Q: The target is a polyketide cyclase/dehydrase: MKEIRTEIVIDAAVNEVWSILTDFSRHGEWNPFIRKVSGELCQGAQLQVVLGPPGKRAMRFKPIVQLVEPEKAFRWLGHLFVSGLFDGEHIFELETAGKNATRFIQREKFNGILVGIFRKSLDTDIKSGFIAMNEALKKEAEKSSRQS

The starting nanobody is: DVQLVESGGGLVQPGGSLRLSCAASGFTLGNWLMGWFRQAPGKEREFIGAIRTSTGRTYYAVSEKGRFTISRDNSKNTLYLQMNSLRPEDTAVYYCAAHDLDGRYGPPFIGFQYWGQGTLVTVSS

Predicted starting complex, target first:
């Protein structure tokens, strides 16, 4: 099993970060890594996700929502092609970091027979995509916080 | 353009053996991940195994339990699947798939980029 973990502190309240993160209709406007998300954020629902690290071809996934804890976390589990080959559980977590600050943690746990052969792409292309998304979410949330 | 053509499918009795071939064209190098998948009627596509063509290193699904062997002949650009001790449950369309590990035939990302059209294997008395 392989895990990629990134985090960032966002100068906005948890509810504001959560609102931006879960407004799937607007992901394409700010998110350079997860280009499109559609579907309902509820446990057991199947989403459609278009994922593309910066500079790479976008890929389409249909993950299943595993957990939703409002203003705290949500997770989805998907796979490339068939289950067991390359599975990913994508995890979004929010923790308060003060009255108007949020620690945003983005993780993914990879399992499957072919995870090892793609390790370089995970450590470079995928991790960089997470970091780019973190910075974009920070920018979007801090802009919205000032307006309120 | 990369093309994959499977052959060698057919009707075989339980307990029998069969060797499938996957002829590749459009290849210029041997640094590919190539794999075999199958799809039985009414079921999802199932991973059998893969081979890194430059090294010959193989990866197998746990469920195959050593009955199936993947090999390749880089000089012929051909991938093989040797299937032994066949059972009715092995009846499926078998697919060859390929991924360019050097990224020359498409953006290097995760998964298989090219697929054959499949060859039917029927295991029946």
């Amino acid at each position: 099993m392989k895990e990629i973990r990134t985090e960032i502190v966002i100068d906005a309240a948890v509810n504001e970060v959560w609102s931006i993160l879960t407004d799937f209709s607007r992901h394409g406007e700010w998110n350079p890594f997860i280009r499109k998300v559609s579907g309902e954020l509820c446990q057991g629902a199947q989403l459609q996700v278009v994922l593309g690290p910066p500079g790479k071809r976008a890929m389409r996934f249909k993950p299943i929502v595993q957990l939703v804890e409002p203003e705290k976390a949500f997770r989805w589990l998907g796979h490339l092609f068939v289950s067991g080959l390359f599975d990913g559980e994508h995890i979004f977590e929010l923790e308060t970091a003060g009255k108007n600050a949020t620690r945003f943690i983005q993780r993914e746990k990879f399992n499957g027979i072919l995870v090892g052969i793609f390790r370089k792409s995970l450590d470079t292309d995928i991790k960089s995509g997470f970091i780019a998304m973190n910075e974009a979410l920070k920018k979007e949330a801090e802009k919205s916080s000032r307006q309120s | 353009d990369v093309q994959l053509v499977e052959s060698g499918g057919g009707l075989v009795q339980p307990g029998g053996s069969l060797r499938l071939s996957c002829a590749a064209s459009g290849f210029t190098l041997g640094n590919w991940l190539m794999g075999w998948f199958r799809q039985a009627p009414g079921k999802e596509r199932e991973f059998i195994g893969a081979i890194r063509t430059s090294t010959g290193r193989t990866y197998y699904a746990v469920s195959e339990k050593g009955r199936f062997t993947i090999s390749r002949d880089n000089s012929k650009n051909t991938l093989y699947l040797q299937m032994n001790s066949l059972r009715p449950e092995d009846t499926a369309v078998y697919y060859c798939a390929a991924h360019d590990l050097d990224g020359r035939y498409g953006p290097p990302f995760i998964g298989f980029q090219y697929w054959g059209q499949g060859t039917l294997v029927t295991v029946s008395s």

A: All structures and binding effects here are a prediction model's presumably reasonable guesses, not measurements.

Q: Numbering each chain sequentially, what does L to T at position 33, in the binder's CDR1, do?

A: The start has no reliable pose, so L33 has no assignable contacts. Predicted binding is reduced, and the start remains the current lead. The mutant cannot be placed either, leaving the result unexplained.

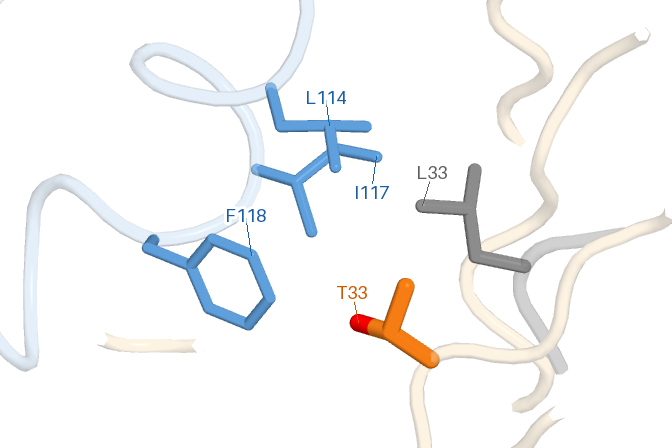
L to T at position 33, with the old side chain gray, the new one orange, and target L114, I117 and F118 blue. These views use one predicted model apiece and draw its polar contacts as dashes; the description keeps to bonds found in a majority of the models.

Q: What about Q to D at position 113, in CDR3?

A: Q113 likewise has no known partner. Predicted affinity rises, making this mutant the current lead. D113 forms a salt bridge with target R57, which may help settle the binder in place.

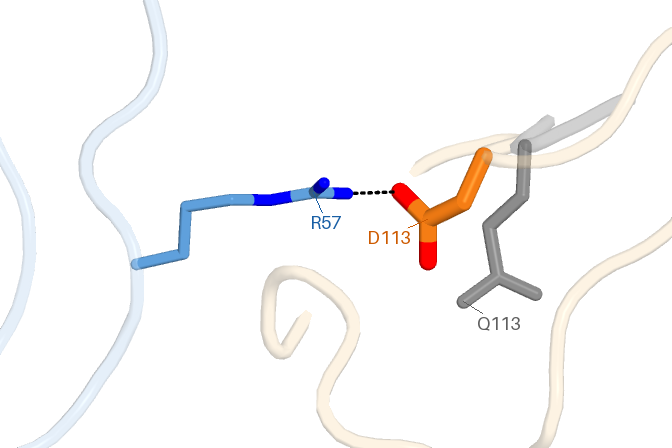
Q to D at position 113, beside target R57.

Q: And D to W at position 113?

A: This removes the charge paired with target R57. Predicted binding is essentially unchanged, so D113 stays. Tryptophan lies against R57, suggesting that an aromatic face can stand in for the salt bridge.

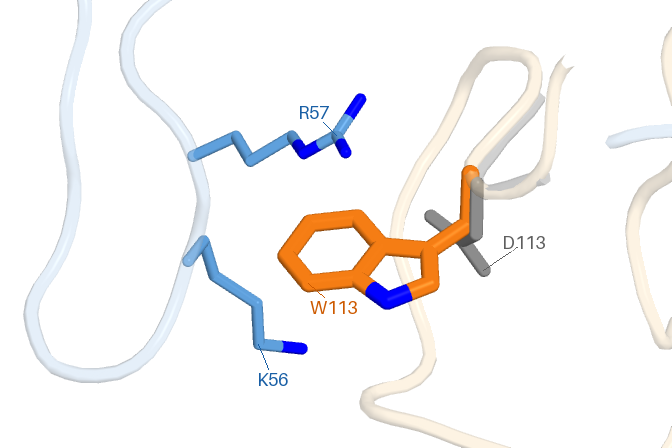
D to W at position 113 near target K56 and R57, with the old binder overlaid on the new pose.

Q: How about I to L at position 110 with D to L at position 113?

A: In CDR3, I110 touches target L80, F86, F118, L122 and I126, while D113 pairs with R57. The mutant comes out behind in the prediction. It has no dependable pose; altered branching, lost charge or both could be responsible.

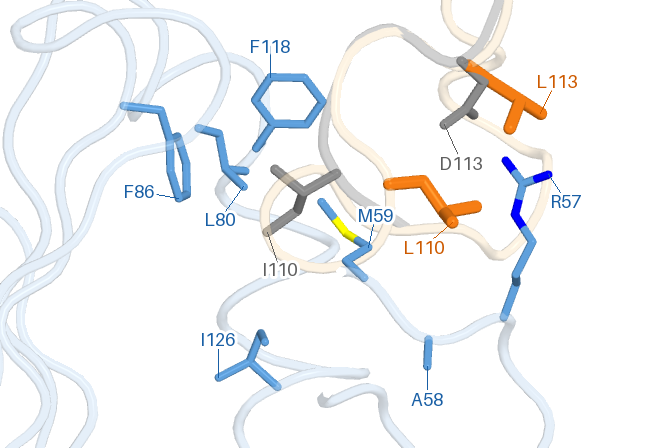
I to L at position 110 and D to L at position 113, overlaid on the earlier pose near target R57, L80, F86 and F118.

Q: Suppose I to L at position 110 comes with G to Y at position 106?

A: I110 sits among those hydrophobic residues, whereas G106, also in CDR3, has no consistent partner. This pair is predicted to bind more weakly. No clear binding mode emerges, and neither substitution can be blamed alone.

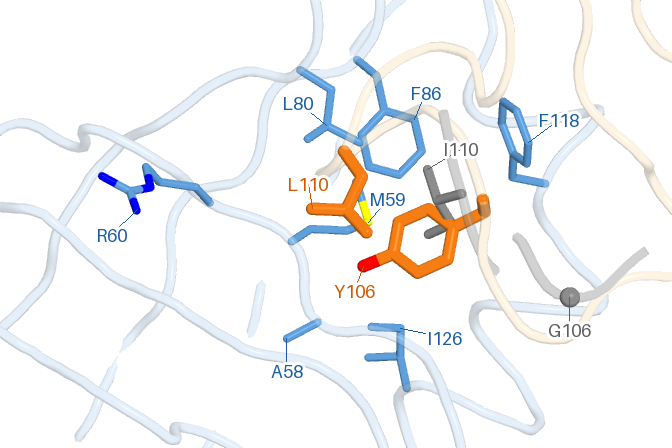
G to Y at position 106 and I to L at position 110, overlaid on the earlier pose near target M59, R60, F86 and F118.

Q: What happens with F to W at position 112?

A: This CDR3 phenylalanine rests against target F81 and L114. Predicted affinity falls. The binder's placement becomes uncertain, perhaps because the larger ring fits poorly.

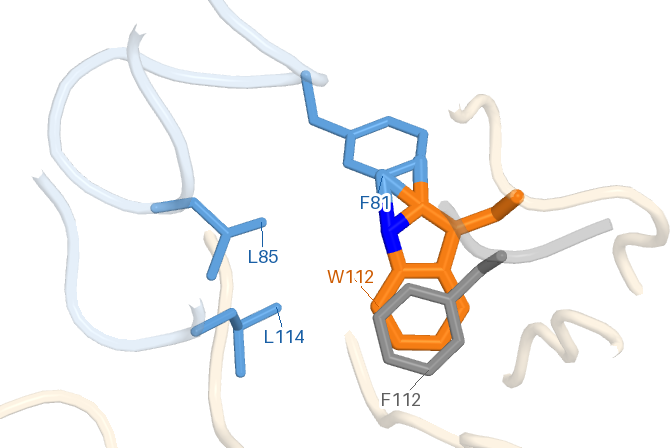
F to W at position 112, near target F81, L85 and L114.

Q: And D to K at position 113?

A: Here the partner of target R57 turns positive. The substitution is expected to reduce affinity. No trustworthy pose remains, but repulsion from the arginine would explain why lysine fares worse than aspartate or tryptophan.

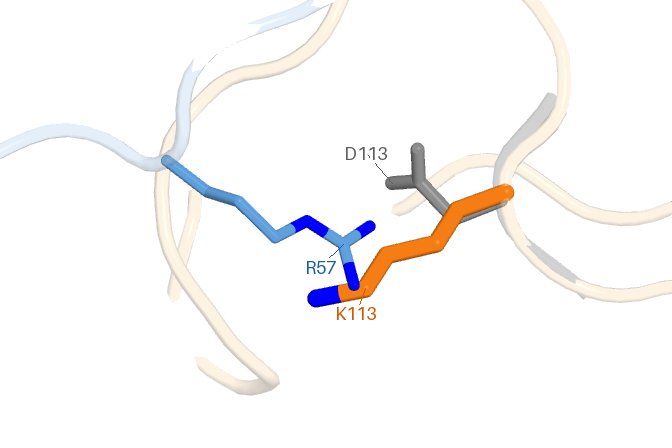
D to K at position 113, overlaid on the earlier pose beside target R57.

Q: In CDR2, what does Y to N at position 59 do?

A: Y59 covers target L114 and I117, both in a helix. Predicted binding is reduced. The mutant lacks a settled pose, and small, polar asparagine probably cannot cover that greasy surface.

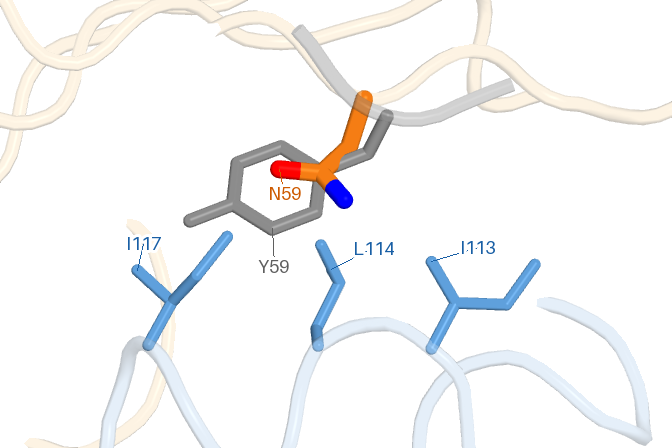
Y to N at position 59, near target I113, L114 and I117.

Q: What about L to Y at position 33 with F to L at position 109?

A: In the current lead, L33 meets target L114, I117 and F118, and F109 in CDR3 meets G52, P53, M59 and I126. The prediction puts this mutant behind. Its placement is unreliable, so crowding at 33 and lost coverage at 109 both remain possible causes.

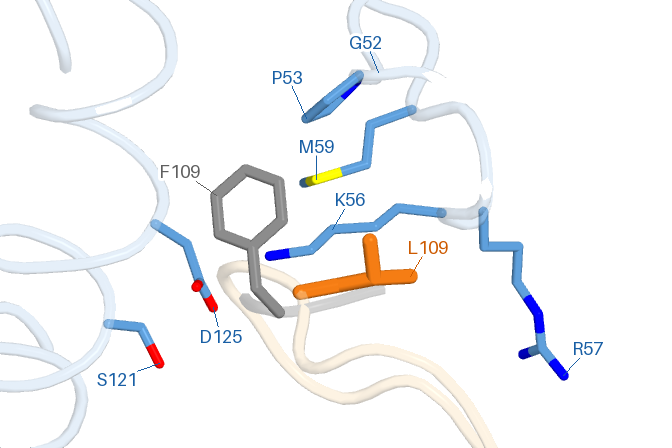
F to L at position 109, near target G52, P53, M59 and S121.

Q: How does H to Q at position 99 fare?

A: H99, in CDR3, leans on target F118. Predicted affinity stays about level, and histidine is kept. Glutamine only grazes F118, but new contacts may compensate: binder framework residue F37 reaches target F81, and binder F109 reaches target K56.

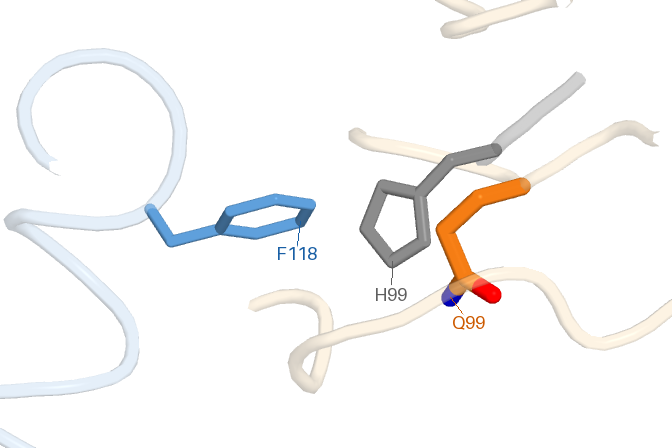
H to Q at position 99, beside target F118.

Q: And P to K at position 108?

A: This CDR3 proline makes no lasting contact with the target. Predicted binding is greatly improved, and the mutant becomes the current lead, carrying D113 along.

K108 lies against target M59, while binder P107 now touches target R57 and forms a backbone-to-backbone hydrogen bond with it. Binder F37 shifts from target L85 to F81, and binder I110 and F112 lose target L122 and L114, respectively. Replacing the rigid proline plausibly lets the loop align with the target's backbone, with lysine's hydrocarbon stem suiting the methionine.

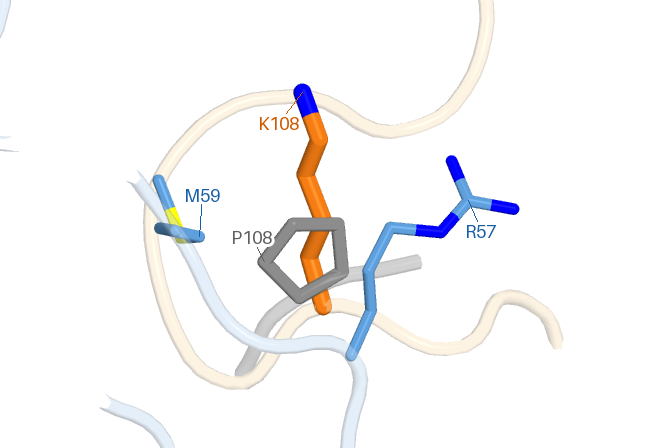
P to K at position 108, near target R57 and M59.

Q: What does F to L at position 109 do by itself?

A: F109 now touches target L51, G52, P53, K56, M59, D125 and I126, with a backbone hydrogen bond to S121. The mutant is predicted to bind more weakly. Leucine loses L51, G52, M59 and that bond, and binder K108 and I110 also leave M59. The broad ring seems to fill this site and brace its neighbours.

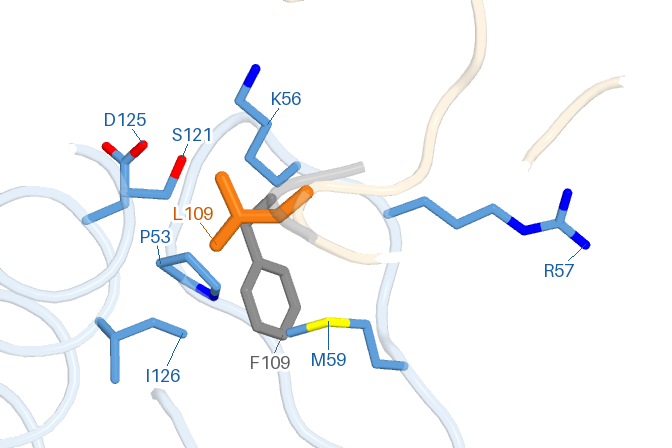
F to L at position 109, among target P53, K56, M59, S121, D125 and I126.

Q: How about P to K at position 107 with K to M at position 108?

A: P107 touches target R57 and bonds to its backbone, while K108 contacts target M59. Predicted affinity rises, and both substitutions join the current lead. K107 keeps the backbone bond, M108 touches both R57 and M59, and binder I110 gains target F61. Uncharged methionine may suit the arginine's surroundings better than lysine, though the credit belongs to the pair.

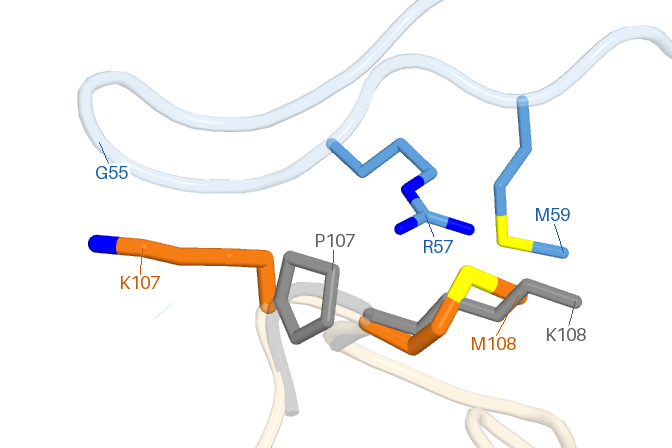
P to K at position 107 and K to M at position 108, near target G55, R57 and M59.

Q: What does H to Q at position 99 do in this background?

A: H99 still rests on target F118. Predicted affinity falls sharply. Glutamine again only brushes F118, but now no contacts are gained and binder I110 loses target F61. This version of the loop may depend more on histidine's support, although the contacts hardly explain so large a drop.

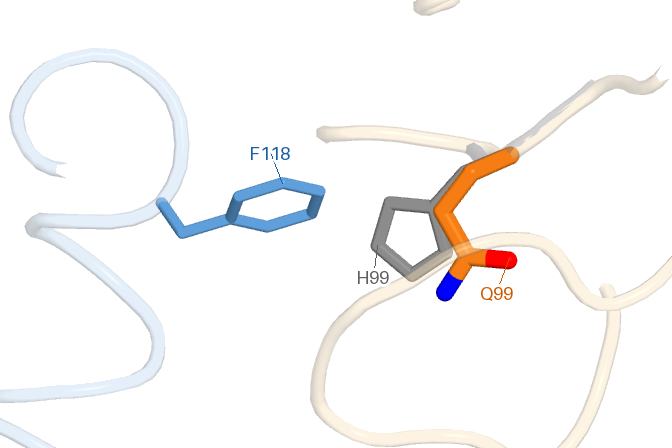
H to Q at position 99, next to target F118.

Q: And G to M at position 111?

A: This CDR3 glycine only skims target L80, F81 and F118. The mutant comes out behind in the prediction. Methionine presses against all three, plus L85, F86 and L114, but binder I110 loses target M59 and F61, and binder F112 loses target F81. The added bulk apparently displaces useful neighbours.

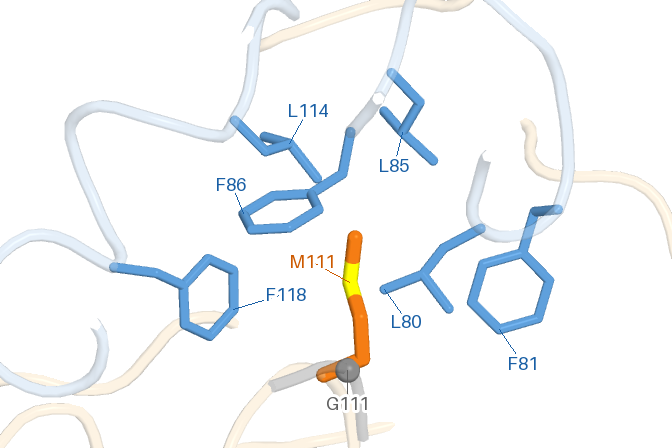
G to M at position 111, among target L80, F81, L85, F86, L114 and F118.

Q: Which design ranks highest overall?

A: The one carrying K107, M108 and D113, which is predicted to bind far more tightly than the start: DVQLVESGGGLVQPGGSLRLSCAASGFTLGNWLMGWFRQAPGKEREFIGAIRTSTGRTYYAVSEKGRFTISRDNSKNTLYLQMNSLRPEDTAVYYCAAHDLDGRYGKMFIGFDYWGQGTLVTVSS

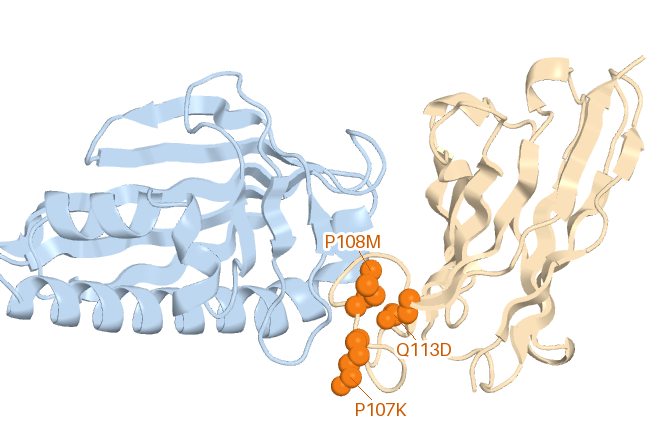
The final complex, with the target pale blue, the binder pale orange, and side chains that differ from the start as orange spheres.

Q: What does this target want from a binder?

A: The predictions favor a largely hydrophobic CDR3. Aromatic F109 spans the target's P53 loop and the helical D125 and I126, while branched I110 meets target M59, F61, L80, F86 and F118. Binder H99 rests on target F118, and F112 on target F81. A long, flexible side chain at 108 covers target M59, beside a backbone bond from 107 to target R57. Outside CDR3, binder L33 and Y59 give nonpolar cover to the helix around target I117.

At 113, aspartate or tryptophan is favored over lysine, although the salt bridge is not among the final design's contacts. The predictions argue against proline at 108, smaller residues at 59 and 109, and extra bulk at 111 or 112. They also disfavor glutamine at 99 in the final loop, even though an earlier background tolerates it.